Designing an antibody against a bacterial pathogenicity locus protein

The target is a bacterial protein annotated as a pathogenicity locus, possibly just one domain of it. The binder is an antibody Fv with a heavy chain (HC) and a light chain (LC).

Target sequence: MKMSEQSKKAILKNLQSLTNVGPAIAKKLYLIGIRTPEEAINADPEDLYRRLQEKLGCHVDRCVLYVFRGAKTGRPWPECSDKPKL

Starting design: VH: QVQLVQSGAEVKKPGSSVKVSCKASGGTSSIYAISWVRQAPGQGLEWMGGIISGFGDINYAQKFQGRVTITADESTSTAYMELSSLRSEDTAVYYCARNSSEHFLKGGFGVNGLGIWGQGTTVTVSS VL: QSALTQPASVSASPGQSITISCTGTSSDVEDFDDVSWYQQHPGKAPKLLIFDERPASSGVSHRFSGSKSGNTASLTISGLQAEDEADYYCASDDLTGRVVFGTGTKVTVL

Folding the sequences together gives this model.
């Protein structure tokens, strides 16, 4: 897994292939140990969000959770909020 | 086409509170953030906090945590910033500003990239 | 929390190029990603010039360009003109999503 990606830049670029994931979100995923799109898709978005807040030691905008949900399902993050679809 | 129009200038005594409004008009973007930024006379820009439309998540600069309250009324397209326990150091121009929706949606998630600014609201705190 | 560091002032003659640096610290800001640059004339609201190394709109003069490397970003103004005399601010998000502005740079056209 780590052996297939030797450059931090290459890992970050590859993470950006995920729906909703730009440079800022890719850095957040990298920070909590995610190295491939498959790892992000296979993870629980709530767990990713919790780990990020633990790593940073403070509240993170809840919309980052919506981004993680959308990255897993291929949906735009605004569709992944806590609000019911009406 | 989006315009942000803020409430008028205020003169306040130390220890009181001020509530500044920011009304959006002409906007059609579905998702955006409203930030509050202040500038004391002769000083730089200082981010106070922001709110993301429709989700209600609010992020405050740590310096203002506990003194600032940011709210929004989606039915009137108006955001509010209330700063309490005012001191002379709070004398400043207070701006509302919003991000460009395209940067926001492309996964550069953050409230940076403030492309639309209100005219500013001067708040003077004097004894 | 901590402001991004910019030079307090930069001056040059018309037609010259200037570069304004914007530096974060490793303890406050990771490598820059989406850096924005704002121009502010006296008495006016800031105007977004550059976002993520590119002009923010078609109305921004091509004389303005942005670059970044590590925790340092730069705004370059080529062909300096009198109208460029203003204050300039950088900004970036920290990892929690809070905005951090630079300390500001006054540009003087000699």
């Amino acid at each position: 897994m780590k052996m297939s990606e030797q450059s931090k830049k290459a890992i970050l670029k590859n993470l950006q292939s995920l729906t909703n994931v730009g440079p800022a979100i890719a850095k957040k995923l990298y920070l909590i140990g995610i190295r491939t799109p498959e790892e992000a898709i296979n993870a629980d978005p709530e767990d990713l969000y919790r780990r990020l807040q633990e790593k940073l030691g403070c509240h993170v905008d809840r919309c980052v959770l919506y981004v993680f949900r959308g990255a897993k399902t291929g949906r735009p993050w605004p569709e992944c909020s806590d609000k019911p679809k009406l | 086409q989006v315009q942000l129009v803020q409430s008028g200038a205020e003169v306040k005594k130390p220890g009181s509170s001020v509530k500044v409004s920011c009304k959006a008009s002409g906007g059609t973007s579905s998702i955006y953030a409203i930030s509050w930024v202040r500038q004391a006379p002769g000083q730089g820009l200082e981010w106070m906090g922001g709110i993301i439309s429709g989700f209600g998540d609010i992020n405050y600069a740590q310096k203002f945590q506990g003194r600032v309250t940011i709210t929004a009324d989606e039915s009137t397209s108006t955001a509010y910033m209330e700063l309490s326990s005012l001191r002379s150091e709070d004398t400043a121009v207070y701006y509302c500003a919003r991000n460009s929706s395209e940067h926001f949606l492309k996964g550069g998630f953050g409230v940076n990239g403030l492309g639309i600014w209100g005219q500013g609201t001067t708040v003077t705190v004097s004894s | 929390q901590s402001a991004l560091t910019q030079p307090a002032s930069v001056s040059a003659s018309p037609g010259q190029s200037i570069t304004i640096s914007c530096t974060g610290t490793s303890s406050d800001v990771e490598d820059f990603d989406d850096v924005s640059w704002y121009q502010q004339h006296p008495g006016k609201a800031p105007k977004l010039l550059i976002f993520d190394e590119r002009p923010a709109s078609s109305g921004v003069s091509h004389r303005f360009s942005g670059s970044k490397s590590g925790n340092t970003a730069s705004l370059t103004i080529s062909g300096l003109q009198a109208e460029d005399e203003a204050d300039y601010y950088c900004a970036s998000d920290d990892l929690t999503g809070r905005v951090v502005f630079g300390t500001g740079t006054k540009v003087t056209v000699l």

The site combines helices and loops, mainly at Asn20 to Lys28, Leu56 to Val67, and Trp77 to Ser81. Binder residues are marked HC or LC, and unmarked residues are the target's. Numbering is sequential along each chain, not by an antibody scheme.

All structures and outcomes here come from computer prediction, and none has been measured. Each variant is compared with the reference, the best design so far, and its changes carry forward only if it becomes the new reference.

1. Is a variant with histidine in place of HC Phe104 and tyrosine in place of LC Asp31 worth pursuing? Result: not for binding, which is predicted to be about the same. In CDR-H3, the histidine gives up the phenylalanine's contact with Trp77. In CDR-L1, the tyrosine keeps a backbone hydrogen bond to Lys27 and also leans against it. Neither original side chain seems essential.

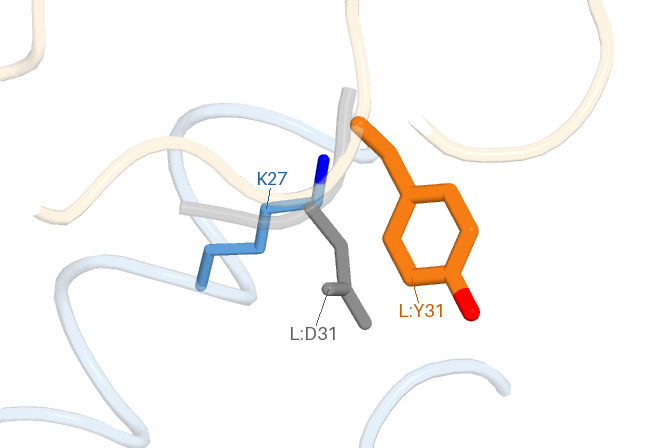
Tyrosine in place of LC Asp31 near Lys27, with the old side chain gray, the new one orange and the target's residues blue. These views use one predicted model apiece and draw its polar contacts as dashes; a bond that most other predictions lack is treated as absent in the text.

2. Do valine in place of HC Gly108 and aspartate in place of LC Gly97 weaken or strengthen the grip? Result: they strengthen the predicted grip, and this becomes the reference. The valine, like the glycine, only grazes the target around Gly22. The aspartate gives an idle CDR-L3 position a salt bridge with Lys28. Pairing opposite charges is the likelier explanation, though the changes come together.

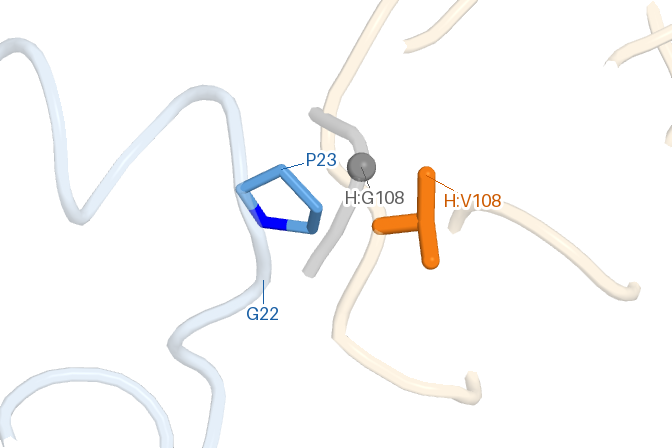
Valine in place of HC Gly108, with Gly22 and Pro23.

3. Judge proline in place of both HC Gly107 and HC Val108: does binding drop? Result: no, it is predicted to hold steady. These CDR-H3 positions formerly just brushed the target, but now HC Pro107 meets Val67 and Trp77, and HC Pro108 meets Ala24. Meanwhile, HC Ile31 and HC Phe104 leave Trp77, and HC Phe109 leaves Ile25. The stiffer loop appears to trade one set of contacts for another.

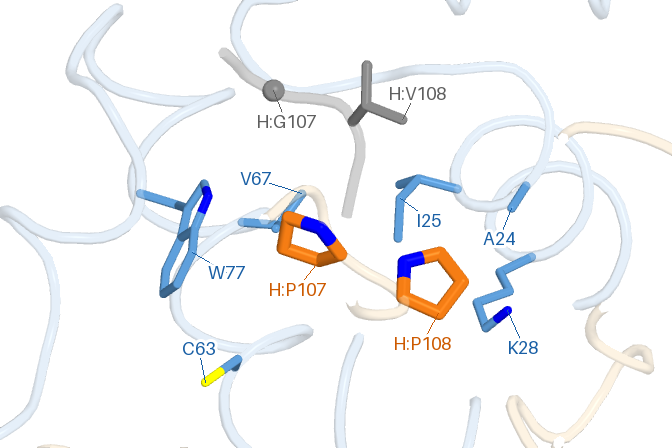
Proline in place of HC Gly107 and HC Val108 near Ala24, Val67 and Trp77, with the old binder overlaid on the new pose.

4. Are valine in place of HC Gly113 and glycine in place of LC Asp97 worth pursuing? Result: no, the variant is predicted to bind worse. HC position 113 makes no lasting contact either way, while the LC change removes the Lys28 salt bridge. This supports the value of that charge pair, although the valine could have an indirect effect.

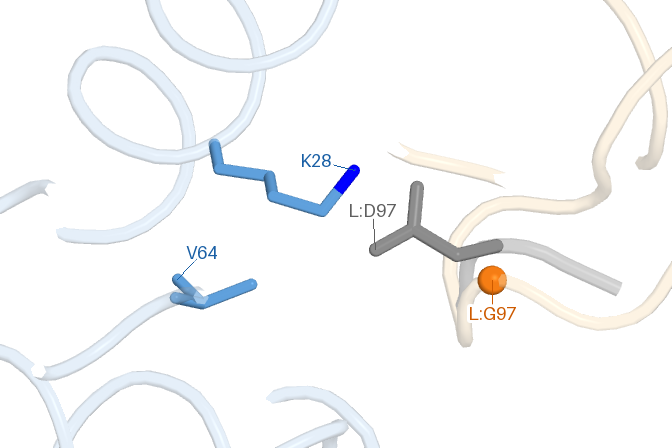
Glycine in place of LC Asp97, with Lys28 and Val64.

5. Do threonine in place of HC Asp57 and alanine in place of LC Thr96 loosen or tighten the grip? Result: they tighten it in the prediction, making this the reference. In CDR-H2, the aspartate hydrogen-bonds to His59 and the Arg62 backbone, but sits near the equally negative Asp61. The neutral threonine hydrogen-bonds to Asp61 and rests against Arg62 and Cys63, and neighbouring HC Ile58 gains a backbone hydrogen bond to His59. The alanine retains only light contact around Cys58. Relief of charge repulsion plausibly contributes.

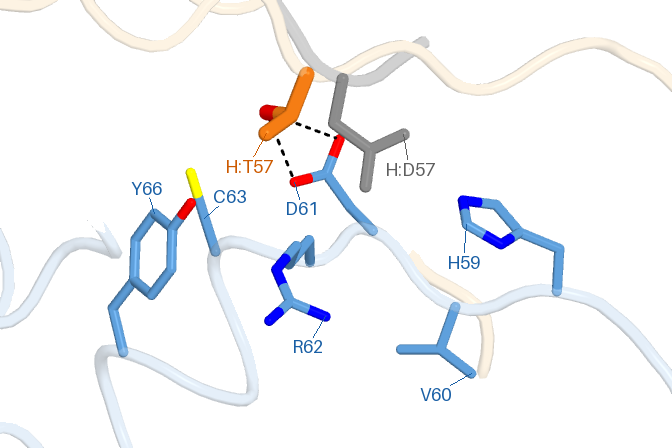
Threonine in place of HC Asp57, with His59, Asp61, Arg62 and Cys63.

6. Judge tryptophan in place of HC Phe55 and glutamate in place of LC Leu95: does binding fall? Result: yes, predicted binding falls sharply. In the reference, HC Phe55 nestles among Cys63, Tyr66, Trp77, Pro78 and Ser81, and LC Leu95 lies against Leu56. The variant cannot be placed reliably, so its contacts are unknown. A larger ring may not fit, and a charge may be unwelcome beside Leu56.

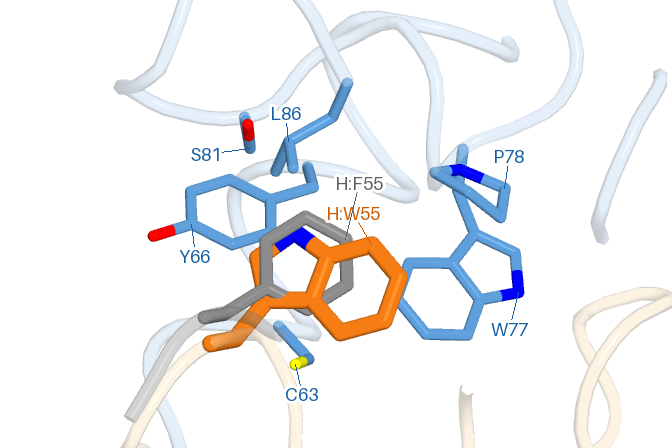
Tryptophan in place of HC Phe55, with Cys63, Tyr66, Trp77, Pro78 and Ser81.

7. Do serine in place of HC Phe55 and asparagine in place of HC Thr57 merit pursuit? Result: no, predicted binding is far worse. The small, polar serine only skims Cys63 and Tyr66, probably leaving the ring's largely hydrophobic niche unfilled. The asparagine keeps Arg62 but loses Asp61 and Cys63, and the HC Ile58 bond to His59 disappears.

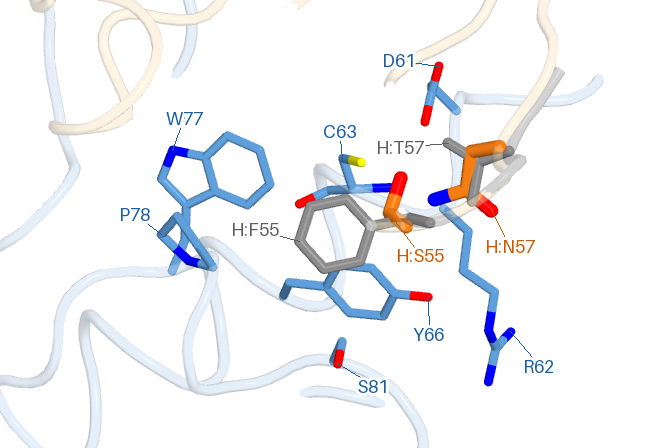
Serine in place of HC Phe55 and asparagine in place of HC Thr57, with Asp61, Arg62, Cys63, Tyr66 and Trp77.

8. Do histidine in place of HC Phe55 and tryptophan in place of HC Phe109 weaken or strengthen the hold? Result: they greatly weaken the modelled hold. The tryptophan keeps its predecessor's contacts with Cys63, Val64, Val67 and Trp77 and adds Ile25. The histidine makes no stable contact, and HC Thr57 and HC Ile58 lose contacts too. A more polar ring seems a poor substitute at HC position 55, though the tryptophan may share responsibility.

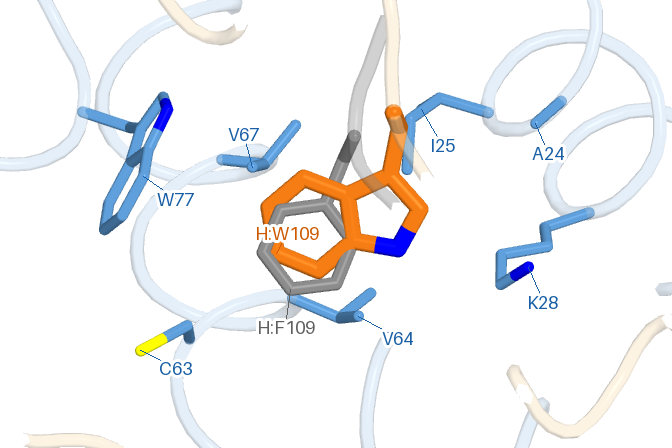
Tryptophan in place of HC Phe109, with Ile25, Cys63, Val64, Val67 and Trp77.

9. Judge glutamine in place of both HC Gly107 and LC Asp31: does binding decline? Result: no, the prediction stays about level. HC Gln107 only brushes Asn20 and Gly22, much as the glycine brushes Asn20. LC Gln31 preserves the bond to Lys27, which uses the binder's backbone and so need not depend on an acidic side chain.

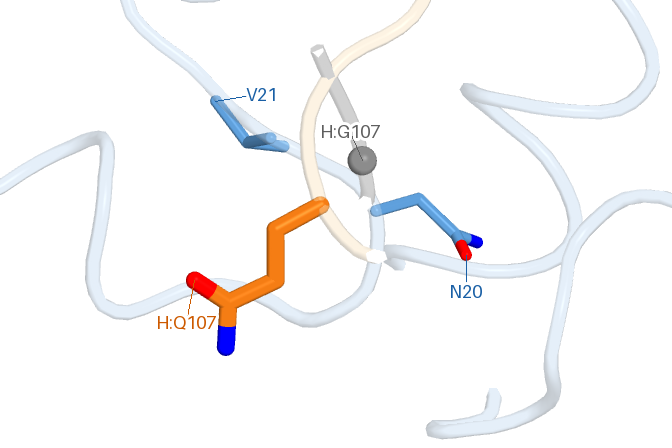
Glutamine in place of HC Gly107, with Asn20 and Val21.

10. Is it worth pursuing valine in place of HC Ile52 and threonine in place of HC Phe109? Result: not for binding, which is computed to be essentially unchanged. The valine still reaches Cys63 from CDR-H2. The threonine touches Ile25 and Val64, giving up Cys63, Val67 and Trp77. Despite its broad contacts, the ring at HC position 109 appears dispensable in this pairing.

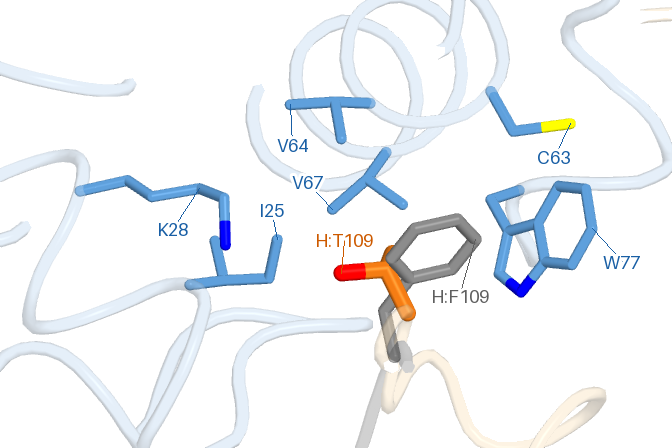
Threonine in place of HC Phe109, with Ile25, Cys63, Val64, Val67 and Trp77.

11. What do glycine in place of HC Ile52 and tryptophan in place of HC Phe104 do to the grip? Result: they are predicted to weaken it severely. The original residues contact Cys63 and Trp77 respectively, but no trustworthy arrangement emerges for the variant. Glycine removes a hydrophobic side chain and may loosen CDR-H2, while tryptophan may crowd Trp77. Either could be responsible.

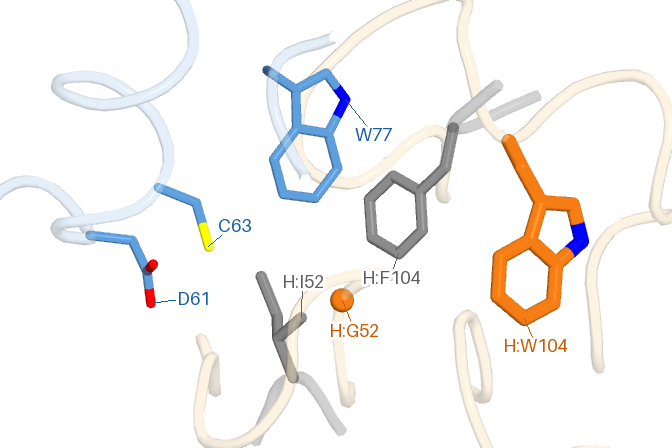
Glycine in place of HC Ile52 and tryptophan in place of HC Phe104, with Asp61, Cys63 and Trp77.

12. Judge proline in place of HC Thr57 and glutamine in place of LC Arg98: does binding drop? Result: yes, predicted binding drops. Proline has no hydrogen-bond donor and merely grazes Asp61, losing the threonine's bond and its contacts with Arg62 and Cys63. The HC Ile58 bond to His59 goes too. In CDR-L3, the glutamine loses the arginine's contact with Cys58, so both changes may cost something.

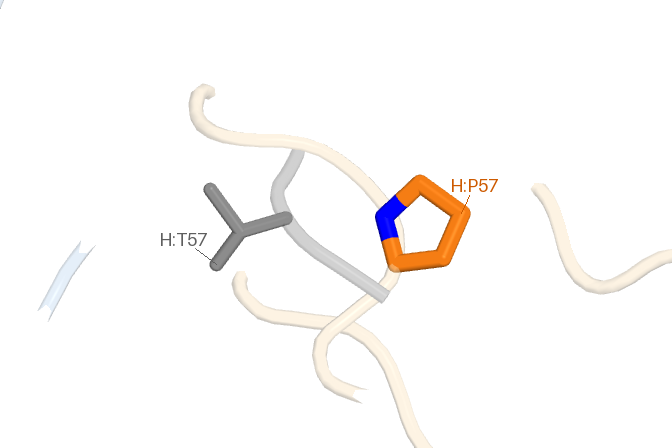
Proline in place of HC Thr57, with the old binder overlaid on the new pose and no target residue near enough to draw.

13. Are isoleucine in place of HC Gly107 and tyrosine in place of LC Arg98 worth taking further? Result: no, predicted binding is much worse. The isoleucine loses the glycine's faint touch on Asn20, and the tyrosine only skims Cys58, where the arginine rests. HC Thr57 leaves Arg62, while HC Asn59 gains contacts with His59 and Asp61. These modest shifts do not explain so large a loss.

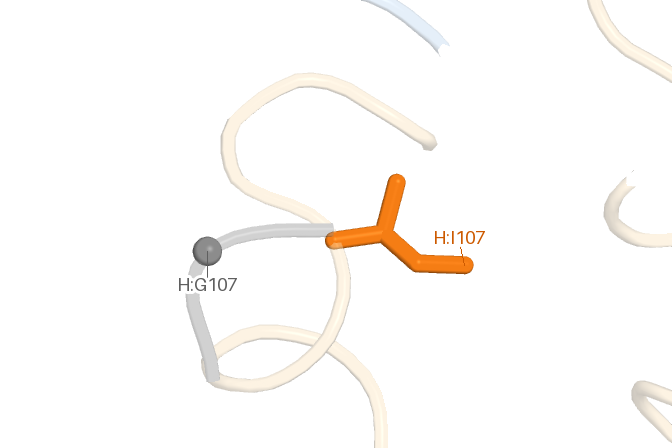
Isoleucine in place of HC Gly107, with the old binder overlaid on the new pose and no target residue near enough to draw.

14. Do asparagine in place of HC Thr57 and lysine in place of LC Glu30 weaken or strengthen the grip? Result: they weaken the predicted grip. Asparagine still hydrogen-bonds to Asp61, but the contacts with Arg62 and Cys63 vanish, as does the HC Ile58 bond to His59. In CDR-L1, the glutamate lightly touches Lys8 and Lys27, whereas the lysine stays clear, perhaps repelled by their positive charge.

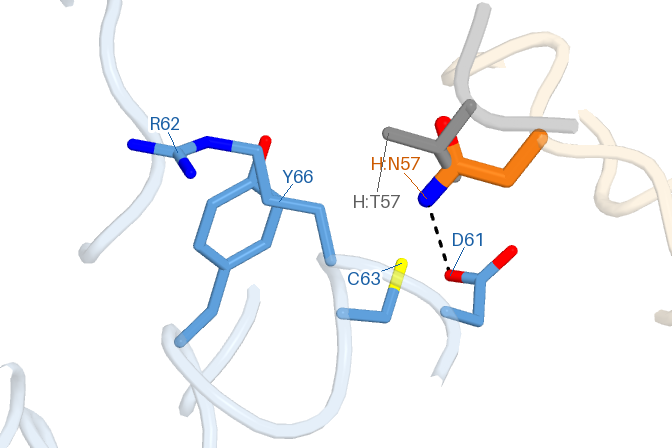
Asparagine in place of HC Thr57, with Asp61, Arg62, Cys63 and Tyr66.

15. Judge asparagine in place of both HC Thr57 and LC Asp31: does binding fall? Result: yes, it is predicted to fall. HC Asn57 again bonds to Asp61 while the same neighbouring contacts disappear, and LC Asn31 loses the backbone bond to Lys27. The repeated pattern suggests that threonine's compact, branched shape matters alongside its hydrogen bond.

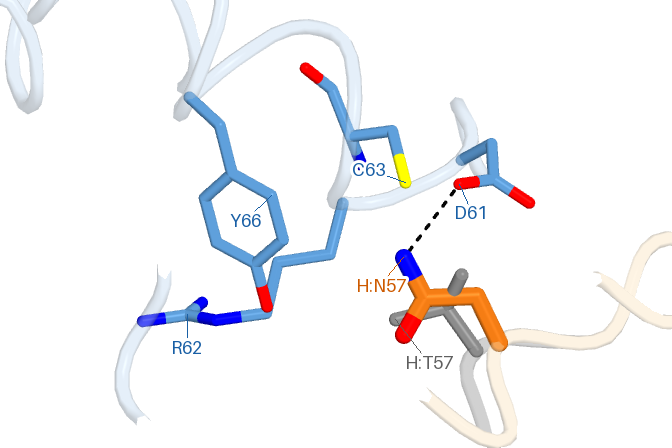
Asparagine in place of HC Thr57, with Asp61, Arg62, Cys63 and Tyr66.

16. Is a variant with threonine in place of HC Ile58 and leucine in place of HC Phe104 worth pursuing? Result: yes, it is predicted to bind better and becomes the reference. The threonine keeps the backbone hydrogen bond to His59 and adds one to Asp61. The leucine exchanges ring packing against Trp77 for a backbone hydrogen bond to it, and HC Leu105 gains contact with Pro78. Both loops may sit better, but neither change can be credited alone.

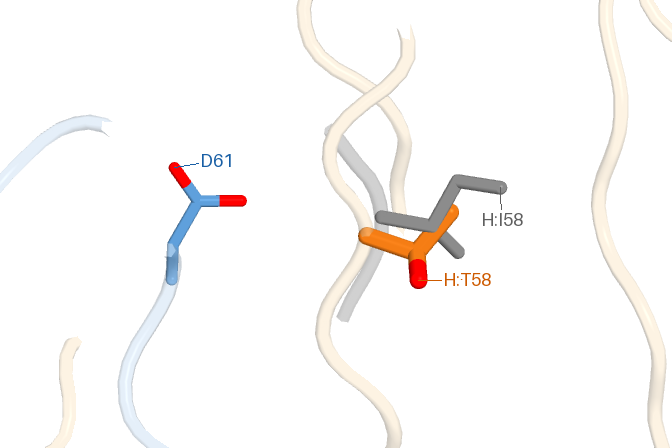
Threonine in place of HC Ile58, with Asp61.

17. Do isoleucine in place of HC Gly54 and tyrosine in place of HC Val111 loosen or tighten the grip? Result: neither, the predicted grip is essentially unchanged. Both positions start without stable contacts. In CDR-H2, the isoleucine's backbone now bonds to Lys83, and in CDR-H3 the tyrosine hydrogen-bonds to Asp61. The contacts do not reveal why these additions bring no gain.

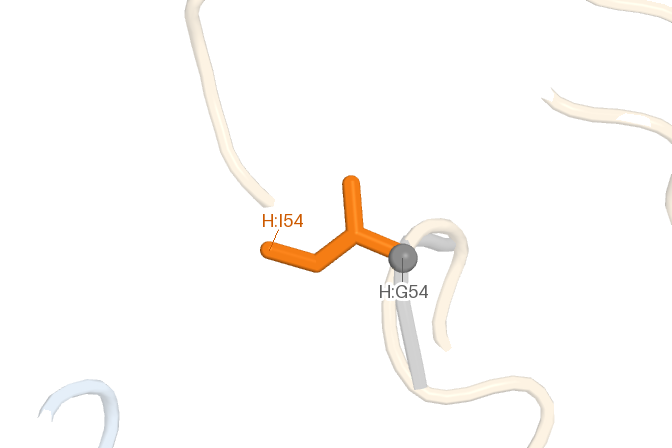
Isoleucine in place of HC Gly54, with no target residue near enough to draw.

18. Judge phenylalanine in place of HC Gly110 and leucine in place of LC Phe32: does binding decline? Result: yes, it declines in the prediction. Neither original residue holds the target. The new CDR-H3 ring presses against Asp61, and the CDR-L1 leucine brushes Lys27. Covering a charge with a nonpolar ring may be costly, or either change may disturb its loop.

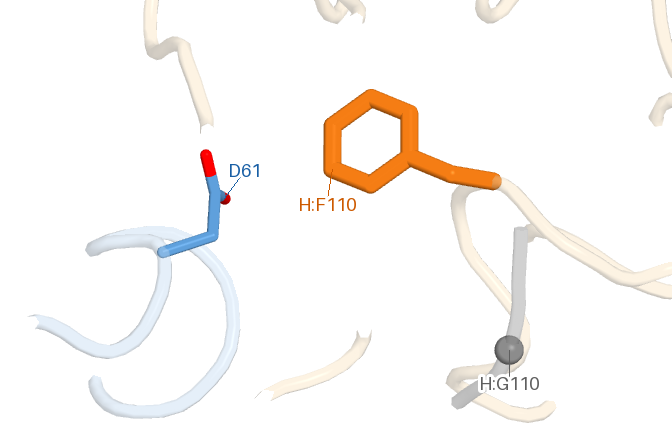
Phenylalanine in place of HC Gly110 near Asp61, with the old binder overlaid on the new pose.

The best design is variant 16, carrying HC Thr57, HC Thr58, HC Leu104, HC Val108, LC Ala96 and LC Asp97. It is predicted to bind far better than the starting design, with moderate confidence in the modelled interface.

Final design: VH: QVQLVQSGAEVKKPGSSVKVSCKASGGTSSIYAISWVRQAPGQGLEWMGGIISGFGTTNYAQKFQGRVTITADESTSTAYMELSSLRSEDTAVYYCARNSSEHLLKGVFGVNGLGIWGQGTTVTVSS VL: QSALTQPASVSASPGQSITISCTGTSSDVEDFDDVSWYQQHPGKAPKLLIFDERPASSGVSHRFSGSKSGNTASLTISGLQAEDEADYYCASDDLADRVVFGTGTKVTVL

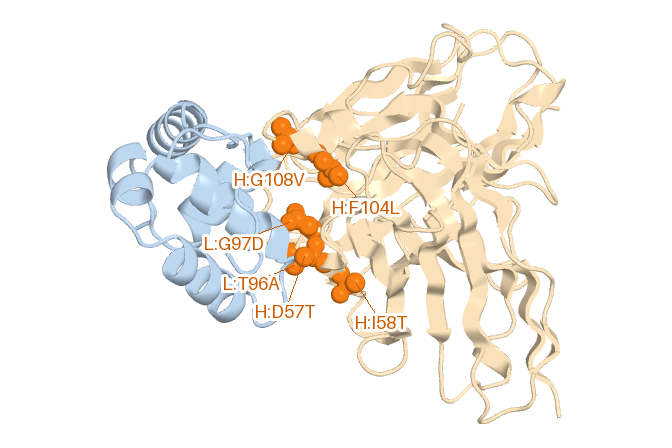
The final complex, with the target pale blue, the binder pale orange and side chains that differ from the start as orange spheres.

What does this target want from a binder? Since all changes come in pairs, preferences at single positions are inferences. The predictions favor phenylalanine at HC position 55, among Cys63, Tyr66, Trp77 and Pro78, supported by isoleucine or valine at HC position 52. Along His59 to Cys63 they favor threonines at HC positions 57 and 58. Near Trp77 and Pro78, the best design uses leucines at HC positions 104 and 105, while HC position 109 accepts phenylalanine or threonine against Ile25 and Val64.

The target's lysines appear to suit acidic partners, most clearly LC Asp97 for Lys28. In the final model, LC Glu30 also pairs with Lys8 and LC Asp33 with Lys27, while LC Leu95 covers Leu56.

The predictions argue against replacing HC Phe55 with tryptophan, serine or histidine, and against aspartate, asparagine or proline at HC position 57. They also counsel caution about reducing HC Ile52 to glycine, replacing LC Arg98 or pressing a nonpolar ring against Asp61.